The target was a clan AA aspartic protease from Sulfolobaceae.

Target sequence: MRIRAKINDLEDWFTIDTGFSGEIMVNYEIFDKIPFPTFNAGFVCITENECYAAFGKISTLRILGNEINTVVLWIPQLDENLIGEGALIKLGLVINYKDLNVLDP

Starting minibinder: NPAGSLVLRFDVDGRDVLVEFTSDRRRFLRSLAKFRRALEKSPKYSAAVTEESVSMTLGMYADWLAA

Predicted structure:
Amino acid sequence: MRIRAKINDLEDWFTIDTGFSGEIMVNYEIFDKIPFPTFNAGFVCITENECYAAFGKISTLRILGNEINTVVLWIPQLDENLIGEGALIKLGLVINYKDLNVLDP
Amino acid sequence: NPAGSLVLRFDVDGRDVLVEFTSDRRRFLRSLAKFRRALEKSPKYSAAVTEESVSMTLGMYADWLAA
């Protein structure tokens, strides 16, 4: 399942992958253009036995009319756009807050 | 929060700038201030990006403390 999402000012297709426990992963094209400083994320494991070197930035994520701030990872060996479990949890909090505001006229 | 501490190693203009997530809030704030100063000194980062980077790093620290 794929969805449009915007990282900083770049929009692209992202695969929703609940097997990825992180927040969001981007390809190099998107990662390079995020204006925030890069940090070393160490090894990030996609599965229990599948771990890769990763780099991180902090960025805005815009998706389905919501905006959150999130850690964005680039894993050179994969170089993919993924939305993980961590991002879905944050989107759940944002959606619930907006729902509460609507219900409290 | 995790046991011990966590260190974020940022690359700012080819140099490592460390932000230390630790229960010693004063130590964290000193490392965050160093990070802010490194970003302010860099020609790559606007004042807006600097403020957002510091604000988000502080938010990550708050999440780390609550975990």

Every structure and outcome here came from computational prediction, and binding was never measured.

The first variant made the mutations D11L/S53W in the starting binder, which served as the initial working design. Asp11, on the binder's first strand, formed a backbone hydrogen bond with target Thr38, while Ser53, on its second helix, rested against target Phe36. The variant was predicted to bind worse and was set aside. It could not be placed reliably on the target. Tryptophan may have crowded Phe36, but the two mutations' effects could not be separated.

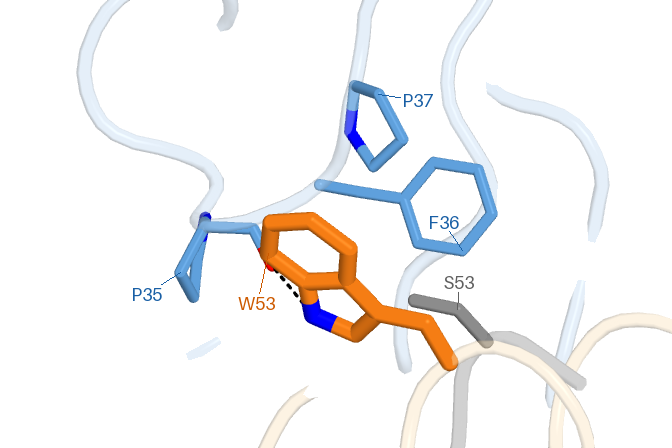
S53W beside target Pro35, Phe36 and Pro37, with the old side chain in gray, the new one in orange and target residues in blue. These views use one predicted model apiece and draw its polar contacts as dashes; only those that persist from model to model count as bonds in the text.

Y45I changed a binder loop residue whose ring lay against target Pro37. The modelled interaction became far weaker, so Tyr45 stayed. No dependable bound structure emerged. Aromatic rings stack well on proline, and a branched isoleucine probably could not supply the same flat surface.

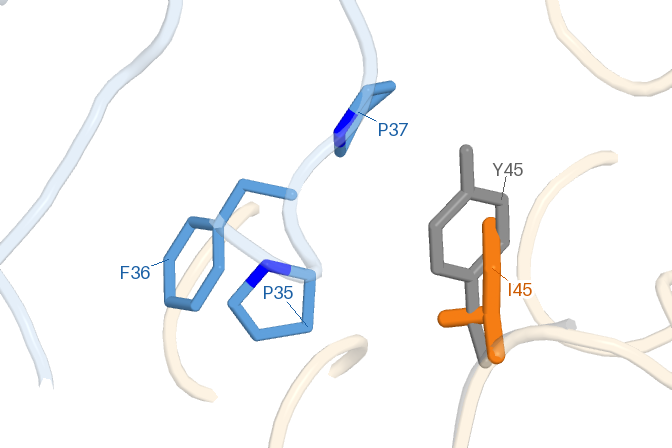
Y45I overlaid on the working design's pose, with target Pro35, Phe36 and Pro37.

T57D replaced a second-helix threonine that only grazed target Ile58. Predicted binding was worse, and the mutation was dropped. The binder's placement became uncertain, plausibly because aspartate put a charge beside a hydrophobic side chain, where it would lose water without gaining a partner.

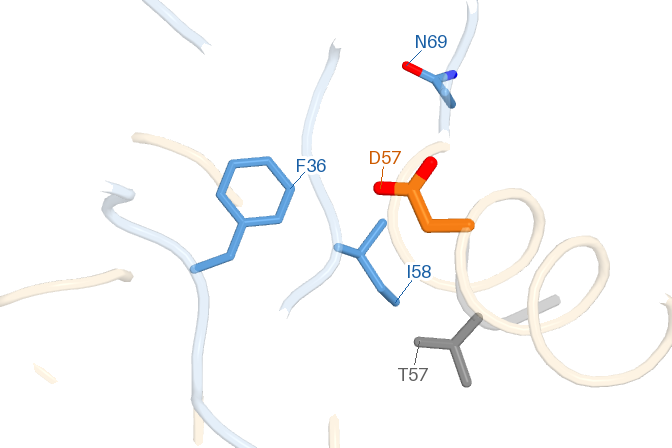
T57D overlaid on the working design's pose, with target Phe36, Ile58 and Asn69.

On the same helix, E52V replaced a glutamate that leaned on target Phe36. This variant was predicted to bind far worse and was discarded. It gave no trustworthy contacts to inspect. Valine is more hydrophobic, but it is also shorter and less suited to a helix, so it may have lost reach while unsettling the backbone.

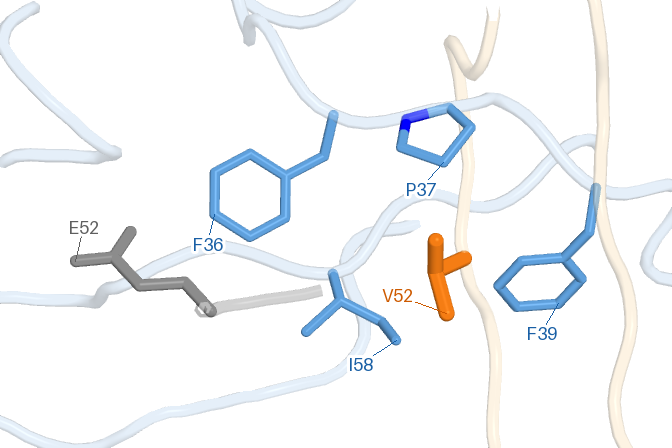
E52V superimposed on the working design's pose, with target Phe36, Pro37, Phe39 and Ile58.

M60L altered a methionine farther along the second helix that touched target Ile58 and Val71. The modelled interaction got stronger, and this variant became the working design. Leu60 kept both partners. Elsewhere, binder Leu8 met target Phe39, and target Phe36 gained contact with binder Phe10 while losing Val49 and Glu52. Leucine, being less flexible than methionine, may have settled onto the hydrophobic patch more readily.

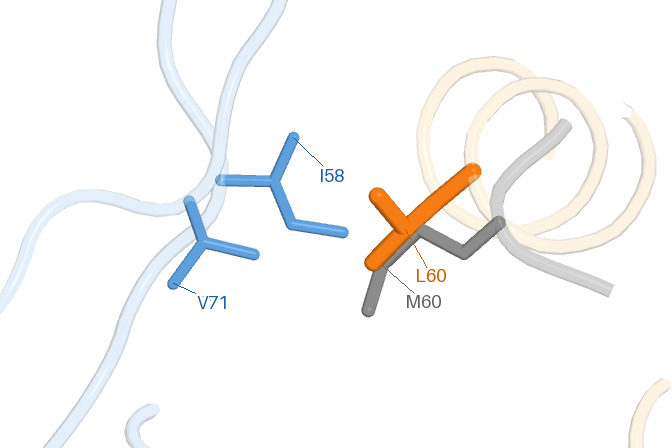
M60L with target Ile58 and Val71.

L8V shortened the first-strand leucine that now touched target Phe39. Predicted binding was essentially unchanged, and Leu8 was retained. Valine still reached Phe39, suggesting that either aliphatic side chain could serve here.

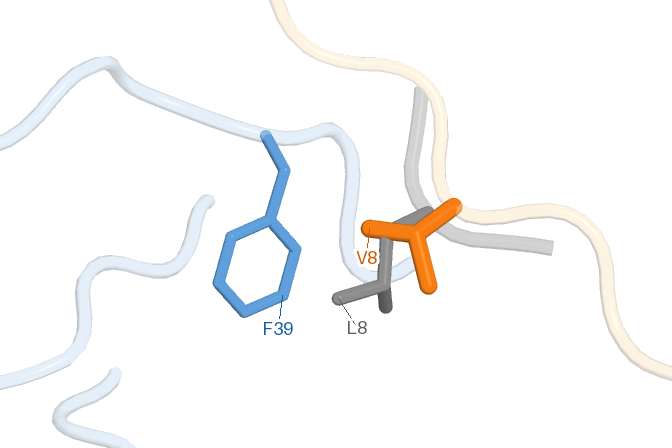
L8V with target Phe39.

Next along the strand, R9Y replaced an arginine that both lay against target Asn40 and shared a backbone hydrogen bond with it. The modelled interaction stayed about as strong, so the working design did not change. Tyrosine preserved the hydrogen bond but lost the packing, which suggested that the backbone pairing mattered more than arginine's side chain.

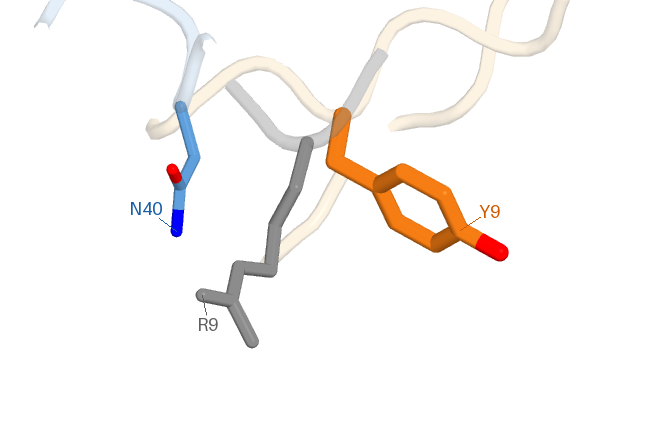
R9Y with target Asn40.

V49R put arginine in place of a second-helix valine that contacted target Pro35. The variant was predicted to bind worse and was not kept. Arginine still touched Pro35, so the contacts alone did not explain the loss. A long, charged side chain may have suited this nonpolar spot less well than a compact one.

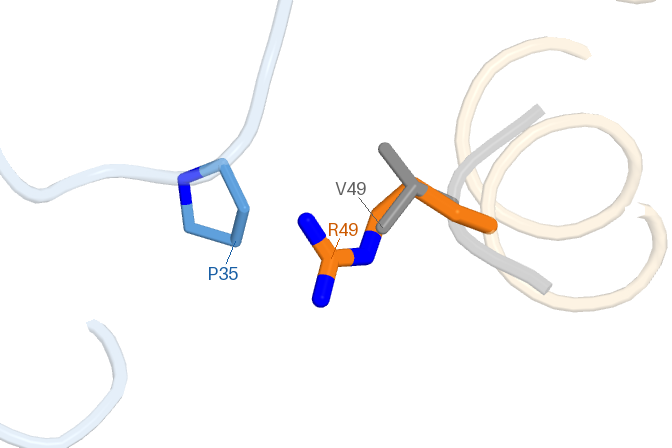
V49R with target Pro35.

F10R exchanged the first-strand phenylalanine that nestled among target Phe36, Pro37 and Phe39. A far weaker modelled interaction followed, and Phe10 remained. The binder no longer had a well-defined position, probably because a charged group could not replace the ring in this hydrophobic cluster.

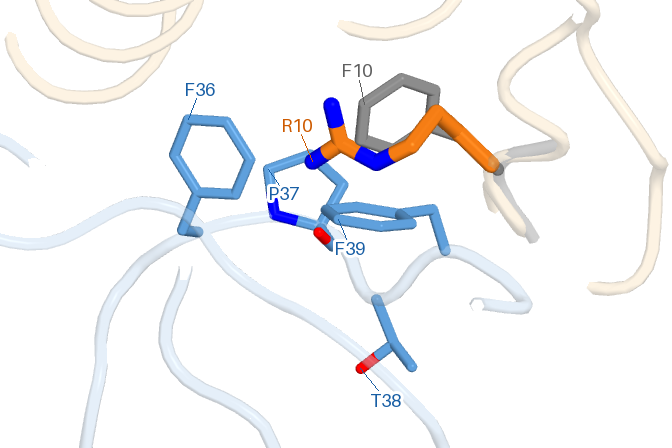
F10R overlaid on the working design's pose, with target Phe36, Pro37, Thr38 and Phe39.

In the binder's first helix, L39H changed a leucine that sat against target Pro37. Binding was predicted to be worse, so leucine stayed. Histidine kept the Pro37 contact, while binder Thr57 gained target Ile58 and binder Leu60 lost target Val71. The more polar histidine was probably a poorer cover for the proline ring.

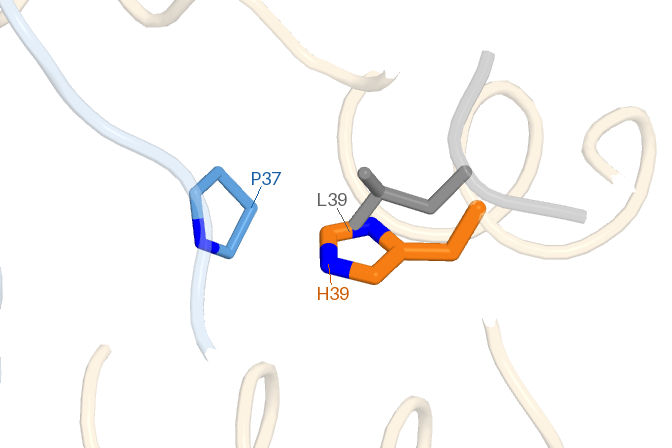
L39H with target Pro37.

R9P returned to the strand arginine that touched target Asn40 and paired with its backbone. The variant was predicted to bind far better and became the working design, now carrying R9P/M60L. Pro9 kept both the packing and the hydrogen bond; proline has no amide hydrogen, but its carbonyl can still accept one. Binder Thr57 gained target Ile58 and binder Leu60 lost target Val71, yet those same shifts had accompanied L39H, so they did not explain the gain. Proline's ring may instead have held the backbone in a shape suited to pairing, a restraint that neither arginine nor tyrosine offered.

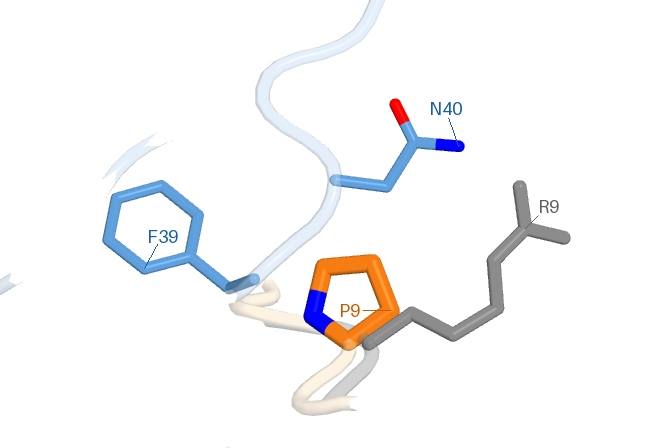
R9P with target Phe39 and Asn40.

L8R/M56F changed both the strand leucine beside target Phe39 and a second-helix methionine that lay across target Phe36, Ile58, Ser59 and Asn69. The modelled interaction weakened greatly, and neither mutation was kept. No reliable complex was obtained. A charge next to Phe39, a rigid ring crowding the methionine's site, or both could have been responsible.

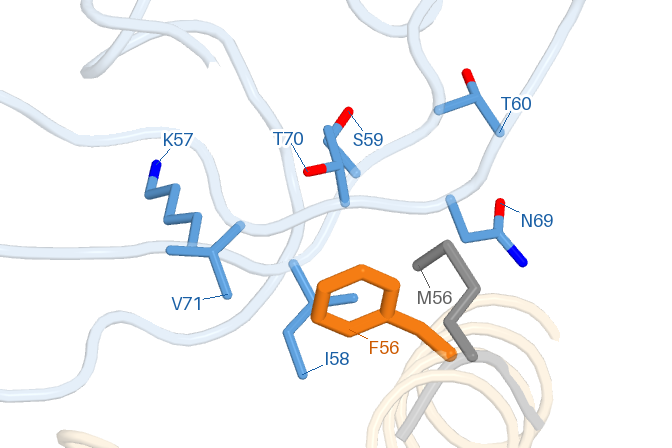
M56F superimposed on the working design's pose, with target residues including Ile58, Ser59, Asn69 and Val71.

L8K/L39F replaced two binder leucines: Leu8, against target Phe39, and Leu39, against target Pro37. Predicted binding was far worse, leaving the working design as it was. The bound arrangement was again uncertain. This variant and the previous one shared a positive charge at position 8, which made that charge a suspect, although it was never tested alone.

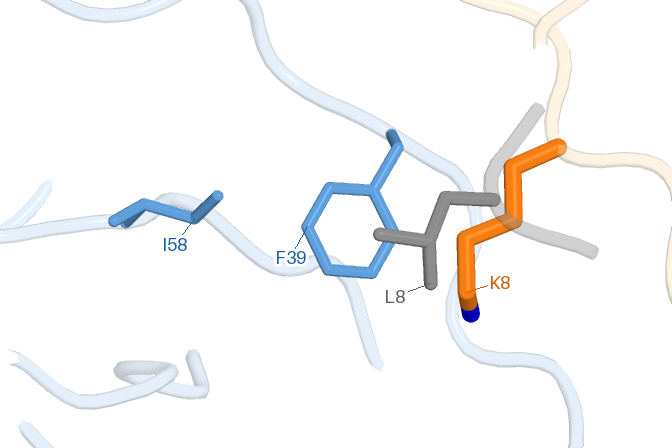
L8K with target Phe39 and Ile58.

F10E/Y45M substituted binder Phe10, by then touching target Pro37, Thr38 and Phe39, together with Tyr45, which also touched Pro37. The pair was predicted to bind far worse and was rejected. The binder could not be positioned with confidence. That fitted the earlier single mutations at these positions and suggested that the surface around Pro37 favored aromatic partners.

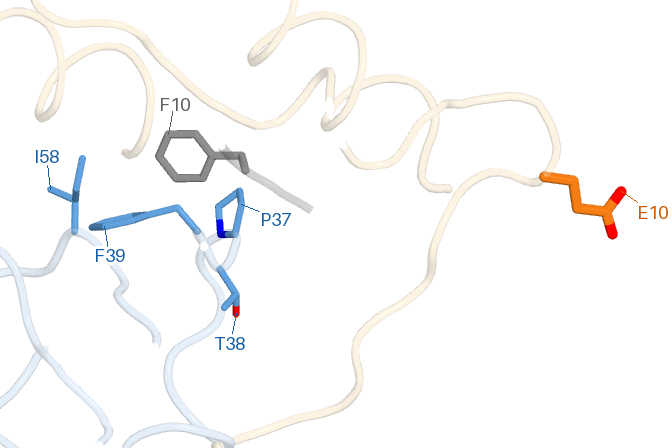
F10E overlaid on the working design's pose, with target Pro37, Thr38, Phe39 and Ile58.

V12I/M56L changed a first-strand valine with no consistent target contact, along with the methionine spanning target Phe36, Ile58, Ser59 and Asn69. The modelled interaction grew stronger, and both mutations entered the working design. Ile12 just brushed target Pro37, while Leu56 kept all of methionine's partners. Leucine may have filled the site with less flexibility, or isoleucine may have supported the strand, but neither could be credited individually.

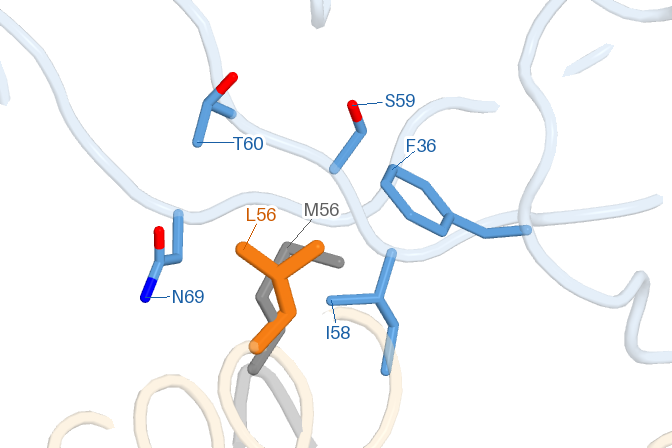
M56L with target Phe36, Ile58, Ser59, Thr60 and Asn69.

E52Q removed the charge from binder Glu52, which in this working design again lay against target Phe36. The variant was predicted to bind worse, so glutamate stayed. Gln52 left Phe36 and only skimmed target Asn8 and Pro35. Phe36 also lost binder Val49 and picked up Phe10 and Ser53, while Phe10 lost target Ile58. Since both valine and the similarly sized glutamine fell short, the negative charge may have mattered, though no charged partner was evident.

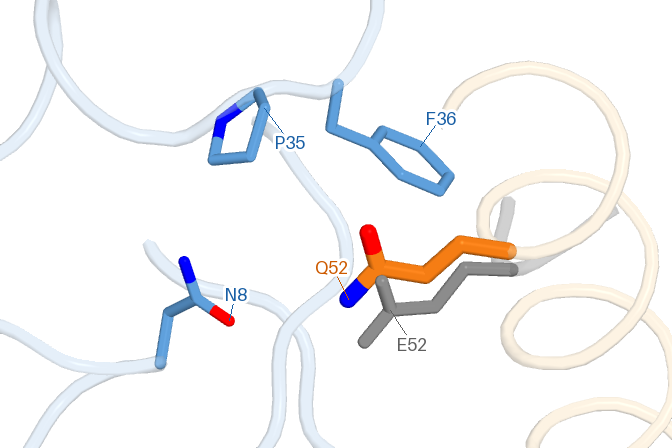
E52Q with target Asn8, Pro35 and Phe36.

D11E/V49A lengthened the aspartate paired with the backbone of target Thr38 and trimmed the valine touching target Pro35 and Phe36. The modelled interaction got weaker, and the pair was not carried forward. Glu11 kept the hydrogen bond, but Ala49 made no lasting contact. Target Phe36 traded binder Glu52 for Phe10 and Ser53, and Phe10 lost target Ile58. The missing valine packing was a plausible cause, although D11E could not be excluded.

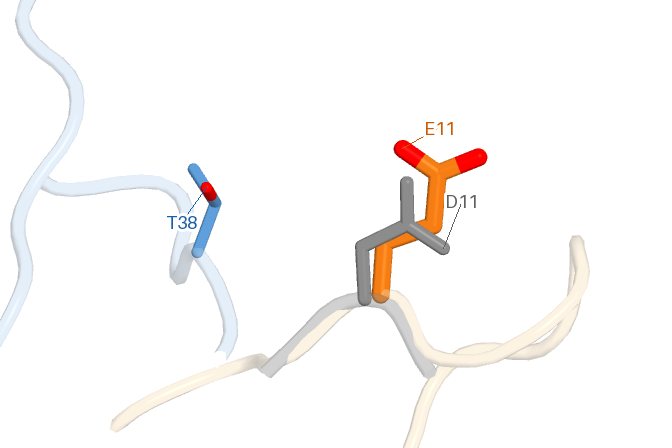
D11E with target Thr38.

The best design overall carried R9P/V12I/M56L/M60L. It was predicted to bind far better than the starting binder, with a confidently modelled interface.

Final sequence: NPAGSLVLPFDIDGRDVLVEFTSDRRRFLRSLAKFRRALEKSPKYSAAVTEESVSLTLGLYADWLAA

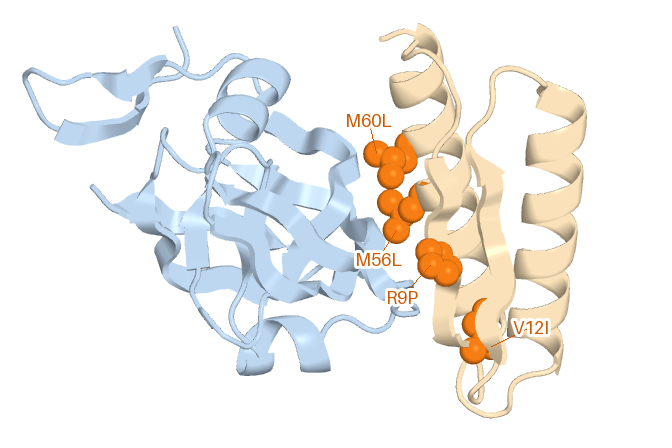
The final complex, with the target in pale blue, the binder in pale orange and side chains that differ from the start as orange spheres.

The predictions favored a binder that paired a strand with the target's backbone and covered the adjoining hydrophobic surface. Binder positions 9 and 11 supplied backbone hydrogen bonds to target Asn40 and Thr38, with proline the best residue tried at 9. Between them, Phe10 lay against target Pro37, Thr38, Phe39 and Ile58, while position 8 accepted leucine or valine beside Phe39. Target Pro37 was further enclosed by the binder's aromatic Phe35 and Tyr45 and nonpolar Leu39. On the second helix, the favored residues were Val49 against target Pro35 and Phe36, Glu52 against Phe36, and Leu56, Thr57 and Leu60 around target Ile58, though Leu56 was only tested alongside Ile12.

The predictions disfavored losing the rings at binder positions 10 and 45, replacing Glu52, or introducing arginine at 49, aspartate at 57 or histidine at 39. Positive charge at 8 and large aromatics at 39, 53 or 56 also looked unfavorable, but that evidence came only from paired mutations.